Student: The target is PTS sugar transporter subunit IIA from Pseudomonas, possibly a single domain of it.

Target sequence: MLELDASQIQMGGQAADKQAVLAMLGEALAAAGLATADYLAGLQAREAQGSTFLGQGIAIPHGTPQTRDQVLRTGVCLIQFPDGVDWGNGQQVYLAIAIAAQSDEHL

Starting nanobody, numbered sequentially along the chain: QVQLVESGGGLVQAGGTLKLSCAASGSISNKLRLAWYRQAPGKQRELVASILIDIFIDYADSVKGRFTISKDNAENTLYLRMNSLKPEDTAVYYCKAILVTPRRINTYWGQGTQVTVSS

Tutor: The structures and outcomes here come from a structural model, so they are plausible predictions that no measurement has verified.

Student: The first step is I53G/R104G. How does it fare?

Tutor: It underperforms in silico, so the starting design remains our reference. The binder's I53, in CDR2, rests against target I97, while R104 in CDR3 has no stable partner. With both glycines, the model cannot place the binder reliably. Lost hydrophobic contact and floppier loops are both possible causes.

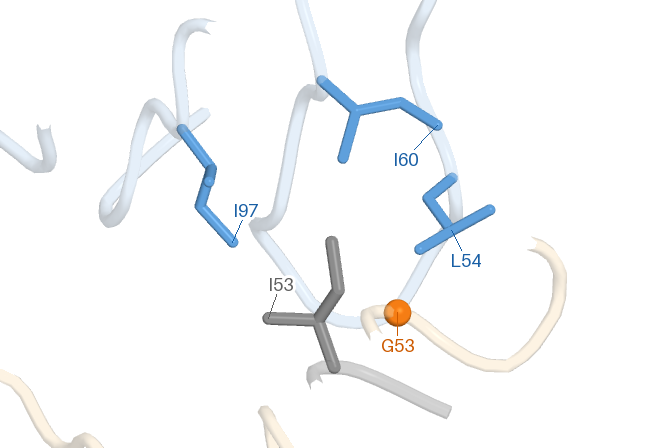
I53G near target L54, I60 and I97, with the old side chain gray, the new one orange and target residues blue. Throughout, dashed lines are the polar contacts of just the one model drawn; only those that persist from model to model count as bonds in the text.

Student: What about R33F, in CDR1?

Tutor: That is computed to be highly favorable and becomes the reference. Arginine forms a salt bridge with target E3, whereas phenylalanine lies against both E3 and L4. The binder shifts: its L52 leaves target L2, but framework Y37 and L47 now meet E3, with Y37 donating a hydrogen bond. This arrangement seems worth more than the salt bridge.

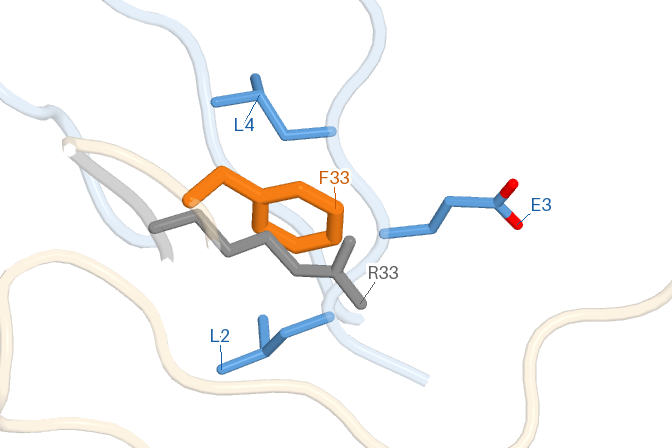
R33F beside target L2, E3 and L4.

Student: And if we then make F33Y/K96P?

Tutor: The pair underperforms badly in silico and is dropped. Binder F33 covers target E3 and L4, and K96 in CDR3 hydrogen-bonds to the L4 backbone, but the variant has no dependable pose. Proline cannot donate that bond and may distort the base of the loop, though this step cannot separate the two substitutions.

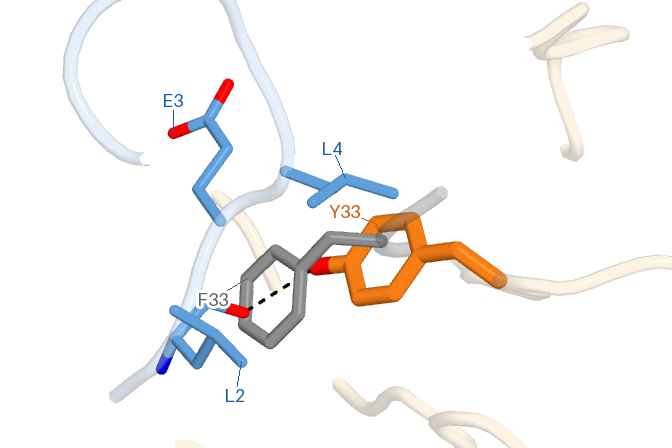
F33Y with target L2, E3 and L4.

Student: What does Y59P do in CDR2?

Tutor: It is computed to be unfavorable, so we keep tyrosine. Either residue only grazes target M1, but the neighbors change. Binder D58 loses M1 and its hydrogen bond to the L2 backbone, and F56 loses target I99, while I57 picks up M1 and L2. Proline probably reshapes the backbone that positions them.

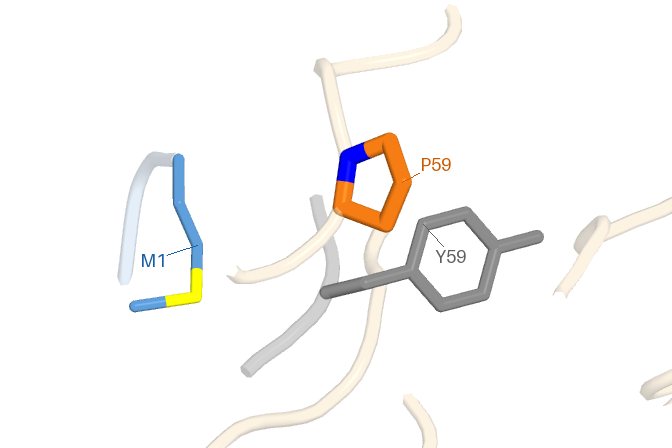
Y59P next to target M1.

Student: Suppose we use I53W.

Tutor: The reference stays, because tryptophan underperforms in silico. It contacts target I58 in place of I97, and binder D58 gains contact with target H106. The large ring may not fit where isoleucine sits against the strand carrying I97.

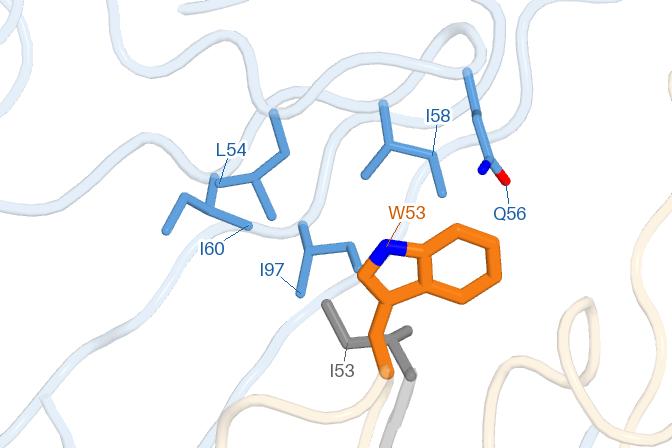
I53W among target L54, Q56, I58, I60 and I97.

Student: How about I98E, in CDR3?

Tutor: It is computed to be strongly unfavorable and is discarded. Isoleucine lies against target L4 and D5, and with glutamate no trustworthy pose emerges. A negative charge likely suits neither the hydrophobic leucine nor the acidic aspartate.

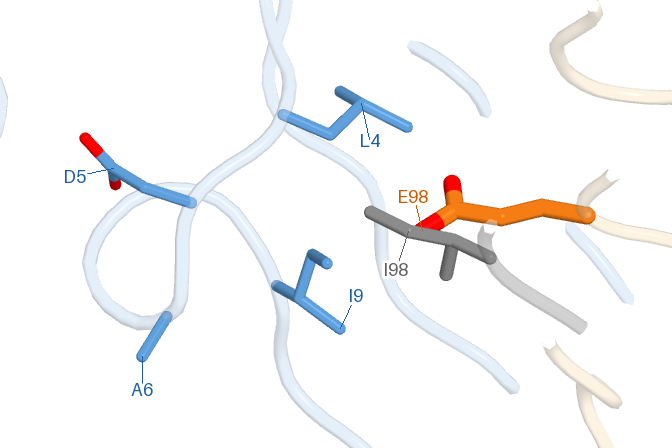
I98E near target L4, D5, A6 and I9.

Student: What comes of S50W/T107Q?

Tutor: They underperform by a wide margin in silico, leaving the reference unchanged. Binder S50 in CDR2 just brushes target L2, and T107 in CDR3 just brushes A6. The variant cannot be placed with confidence. Tryptophan may crowd the start of the target chain, but glutamine could also contribute.

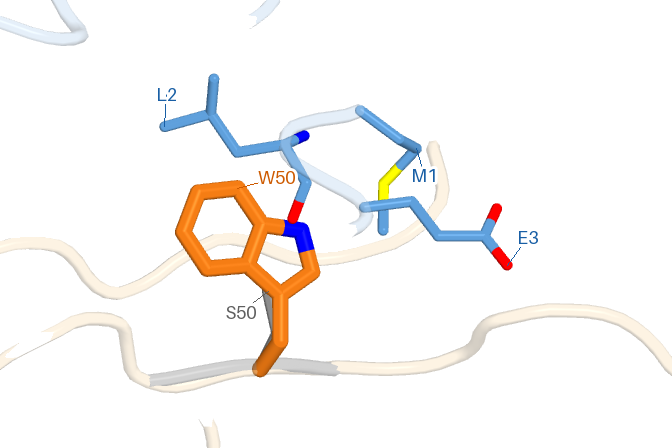
S50W, overlaid on the earlier design's pose, with target M1, L2 and E3.

Student: Next is P102L/I105L, both in CDR3.

Tutor: This outperforms the reference in silico and replaces it. Binder L102 keeps the backbone hydrogen bond that proline makes with target Q80 and adds contact with Y94. L105 covers target A6, I9 and M11, just as isoleucine does. The added hydrophobic contact is a plausible explanation, although neither substitution is tested alone.

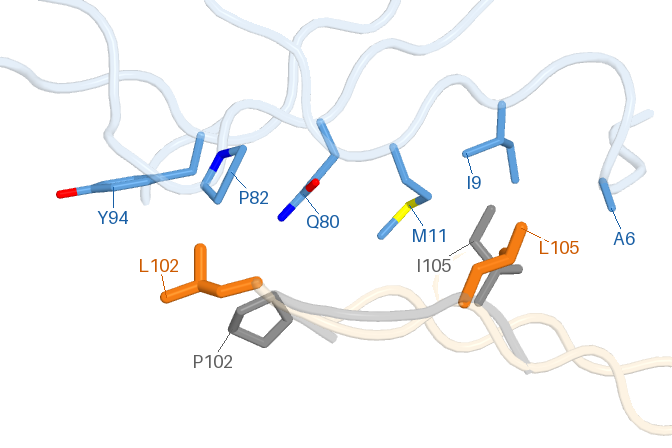
P102L and I105L with target A6, I9, M11, Q80, P82 and Y94.

Student: What happens with D58A/Y59W?

Tutor: The combination is computed to be unfavorable, and we leave it behind. Binder D58 touches target M1 and hydrogen-bonds to H106 and the L2 backbone. Alanine merely rests on L2, though binder S50 gains a bond to that backbone. W59, like tyrosine, hardly reaches M1. Losing the polar side chain at 58 may matter, but the tryptophan cannot be cleared.

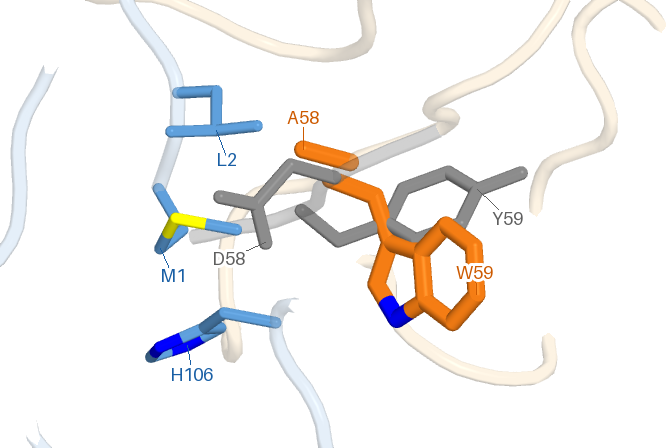
D58A and Y59W near target M1, L2 and H106.

Student: And the conservative substitution R104K?

Tutor: It is computed to be about neutral, so arginine stays. Both side chains are positively charged and only skim target M11, leaving little to gain or lose.

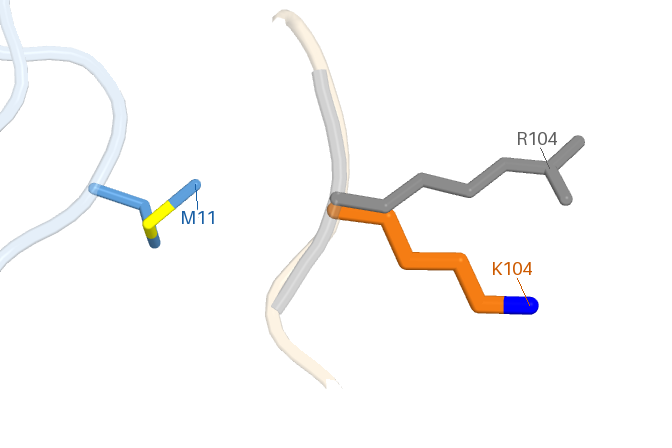
R104K beside target M11.

Student: How does R103K/T107I compare?

Tutor: It outperforms in silico and is our new reference. Binder I107 settles against target A6, which threonine scarcely reaches. R103 has only glancing contact with target M11 and Q80, and lysine retains just that with Q80. Binder I98 also loses target D5. Better hydrophobic cover of A6 may explain the gain, but this pair does not isolate it.

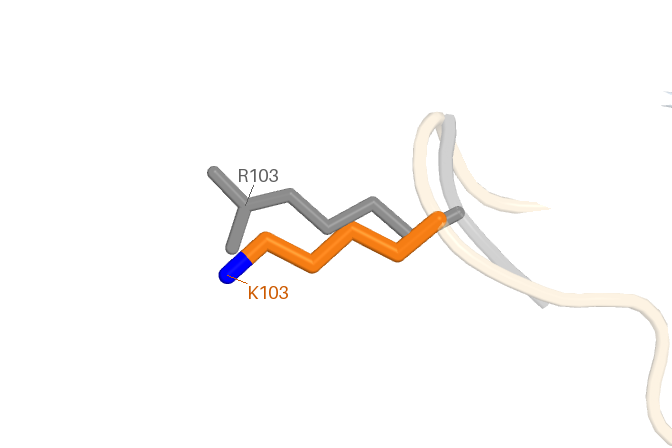
R103K, with no target residue close enough to be drawn.

Student: What if we make D58S?

Tutor: The result is essentially level in silico, and D58 is retained. Serine keeps the contact with target M1 and the hydrogen bond to the L2 backbone, which binder S50 now bonds to as well. It gives up target H106 but removes a negative charge near E105. These effects may cancel, suggesting that the charge is dispensable.

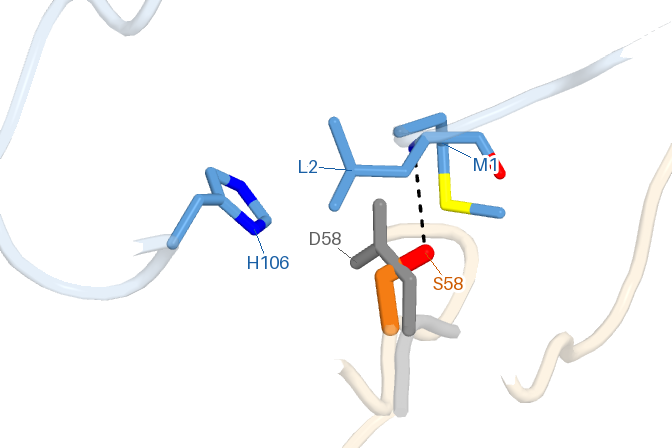
D58S with target M1, L2 and H106.

Student: Then what about I107S?

Tutor: Serine is computed to be unfavorable, so isoleucine stays. The small polar side chain has no lasting contact with the target, whereas isoleucine rests on A6. That supports the idea that covering A6 is useful.

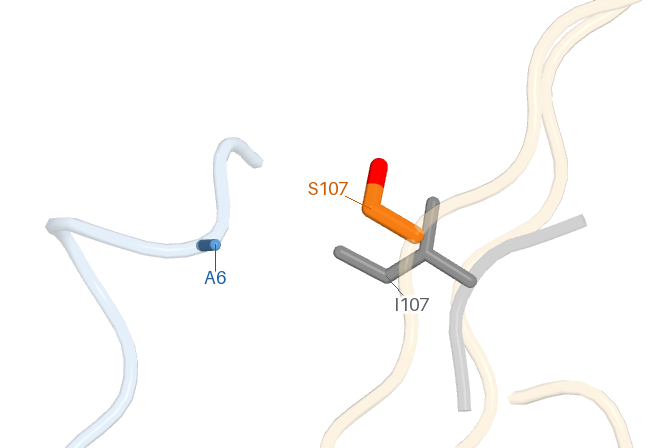
I107S near target A6.

Student: How do F33Y/I98E behave together?

Tutor: They underperform in silico and are not adopted. Binder Y33 keeps phenylalanine's contacts with target E3 and L4, but E98 only skirts L4, D5 and I9, where isoleucine sits firmly on L4. Binder K96 loses its bond to the L4 backbone, and L102 loses target P82. Glutamate is the likelier cause, given its earlier result alone. The contacts do not explain why a pose survives this time.

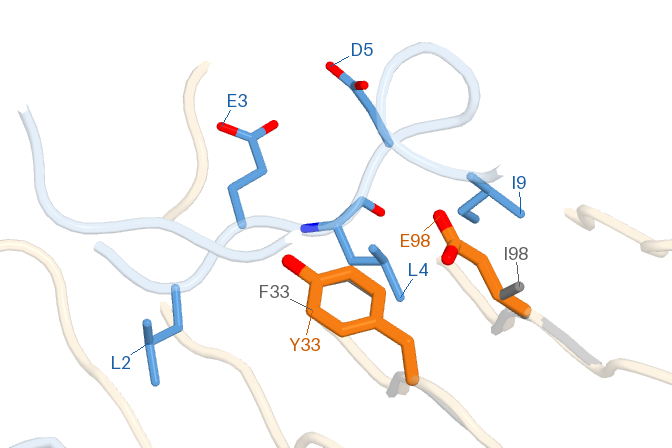
F33Y and I98E with target L2, E3, L4, D5 and I9.

Student: What is the outcome for F33E/I107L?

Tutor: It is computed to be very unfavorable, and the reference holds. Binder E33 loses target E3 and hardly reaches L4, while L107 fails to hold A6. Binder Y37 also loses its packing against E3, and V100 comes away from target M11 and Q80. Repulsion from E3 may contribute, and leucine's different branching may suit A6 poorly.

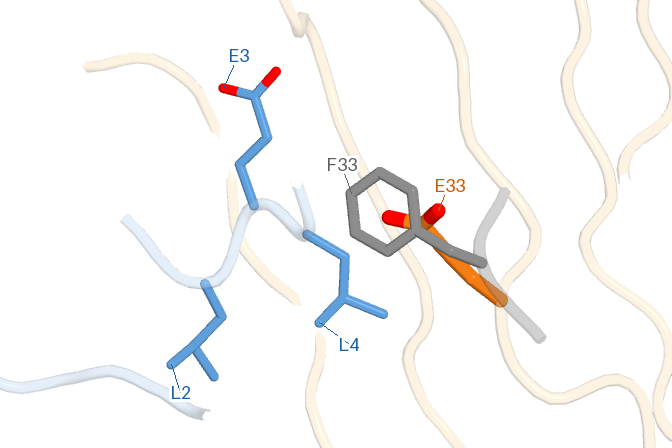
F33E beside target L2, E3 and L4.

Student: And S50R/I107E?

Tutor: This variant underperforms severely in silico and is set aside. The model finds no reliable pose. Arginine puts bulk where binder S50 lightly meets target L2, and glutamate replaces the hydrophobic contact with target A6 with a charge. Either could be responsible.

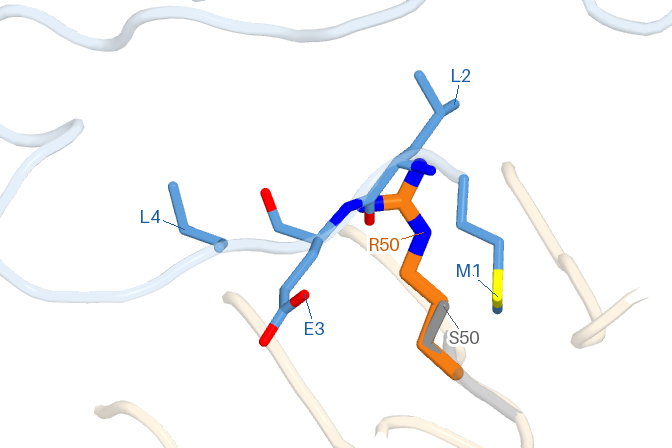
S50R, overlaid on the earlier design's pose, with target M1, L2, E3 and L4.

Student: What does L32V do in CDR1?

Tutor: It greatly outperforms the reference in silico and is carried forward. Leucine presses on target L4 and L78, while the shorter valine only grazes L4 and L95, and binder L105 loses target A6. These contacts do not explain the gain. Valine might relieve crowding or suit the loop's shape, but that is conjecture.

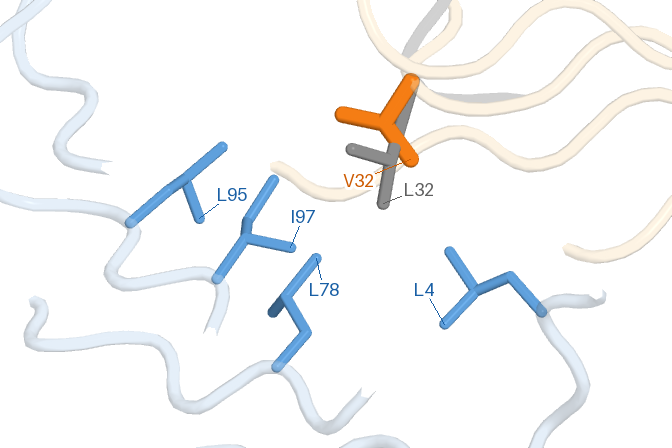
L32V among target L4, L78, L95 and I97.

Student: Which design is best overall?

Tutor: This last one, which carries L32V/R33F/P102L/R103K/I105L/T107I. It far outperforms the start in silico, and its interface is predicted with confidence.

Final sequence: QVQLVESGGGLVQAGGTLKLSCAASGSISNKVFLAWYRQAPGKQRELVASILIDIFIDYADSVKGRFTISKDNAENTLYLRMNSLKPEDTAVYYCKAILVTLKRLNIYWGQGTQVTVSS

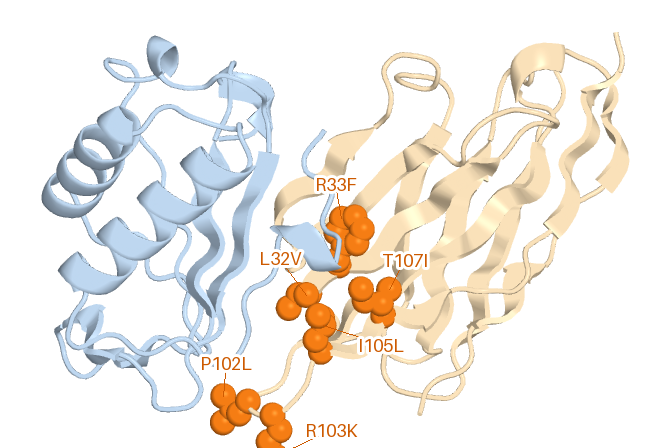
The final complex, with the target pale blue, the binder pale orange and side chains that differ from the start as orange spheres.

Student: So what does this target want from a binder?

Tutor: The predictions favor hydrophobic cover with well-placed hydrogen bonds, especially along the start of the target chain. They favor an aromatic ring at binder position 33 over target E3 and L4, with framework Y37 and L47 also meeting E3. At 32, they prefer valine to leucine.

In CDR2, the modelled interface has I53 on target I97, I55 on L54, and F56 on L2, I60, I99 and H106. Position 58 accepts aspartate or serine, both able to bond to the L2 backbone. Nearby, framework K64 forms a salt bridge with target E105.

In CDR3, K96 bonds to the target's L4 backbone and pairs with D5. Hydrophobic I98, V100 and L105 together cover target L4, I9, M11 and L95, and isoleucine is the preferred residue at 107, against A6. The backbones of T101 and L102 bond to target Q80, with L102 also resting on Y94. Position 104 takes arginine or lysine equally well.

The predictions argue against glutamate at binder position 98, tryptophan at 53, proline at 59 and serine at 107. With less certainty, since these appear only in pairs, they also discourage bulk at 50, glycine at 53, proline at 96, and glutamate at 33 or 107.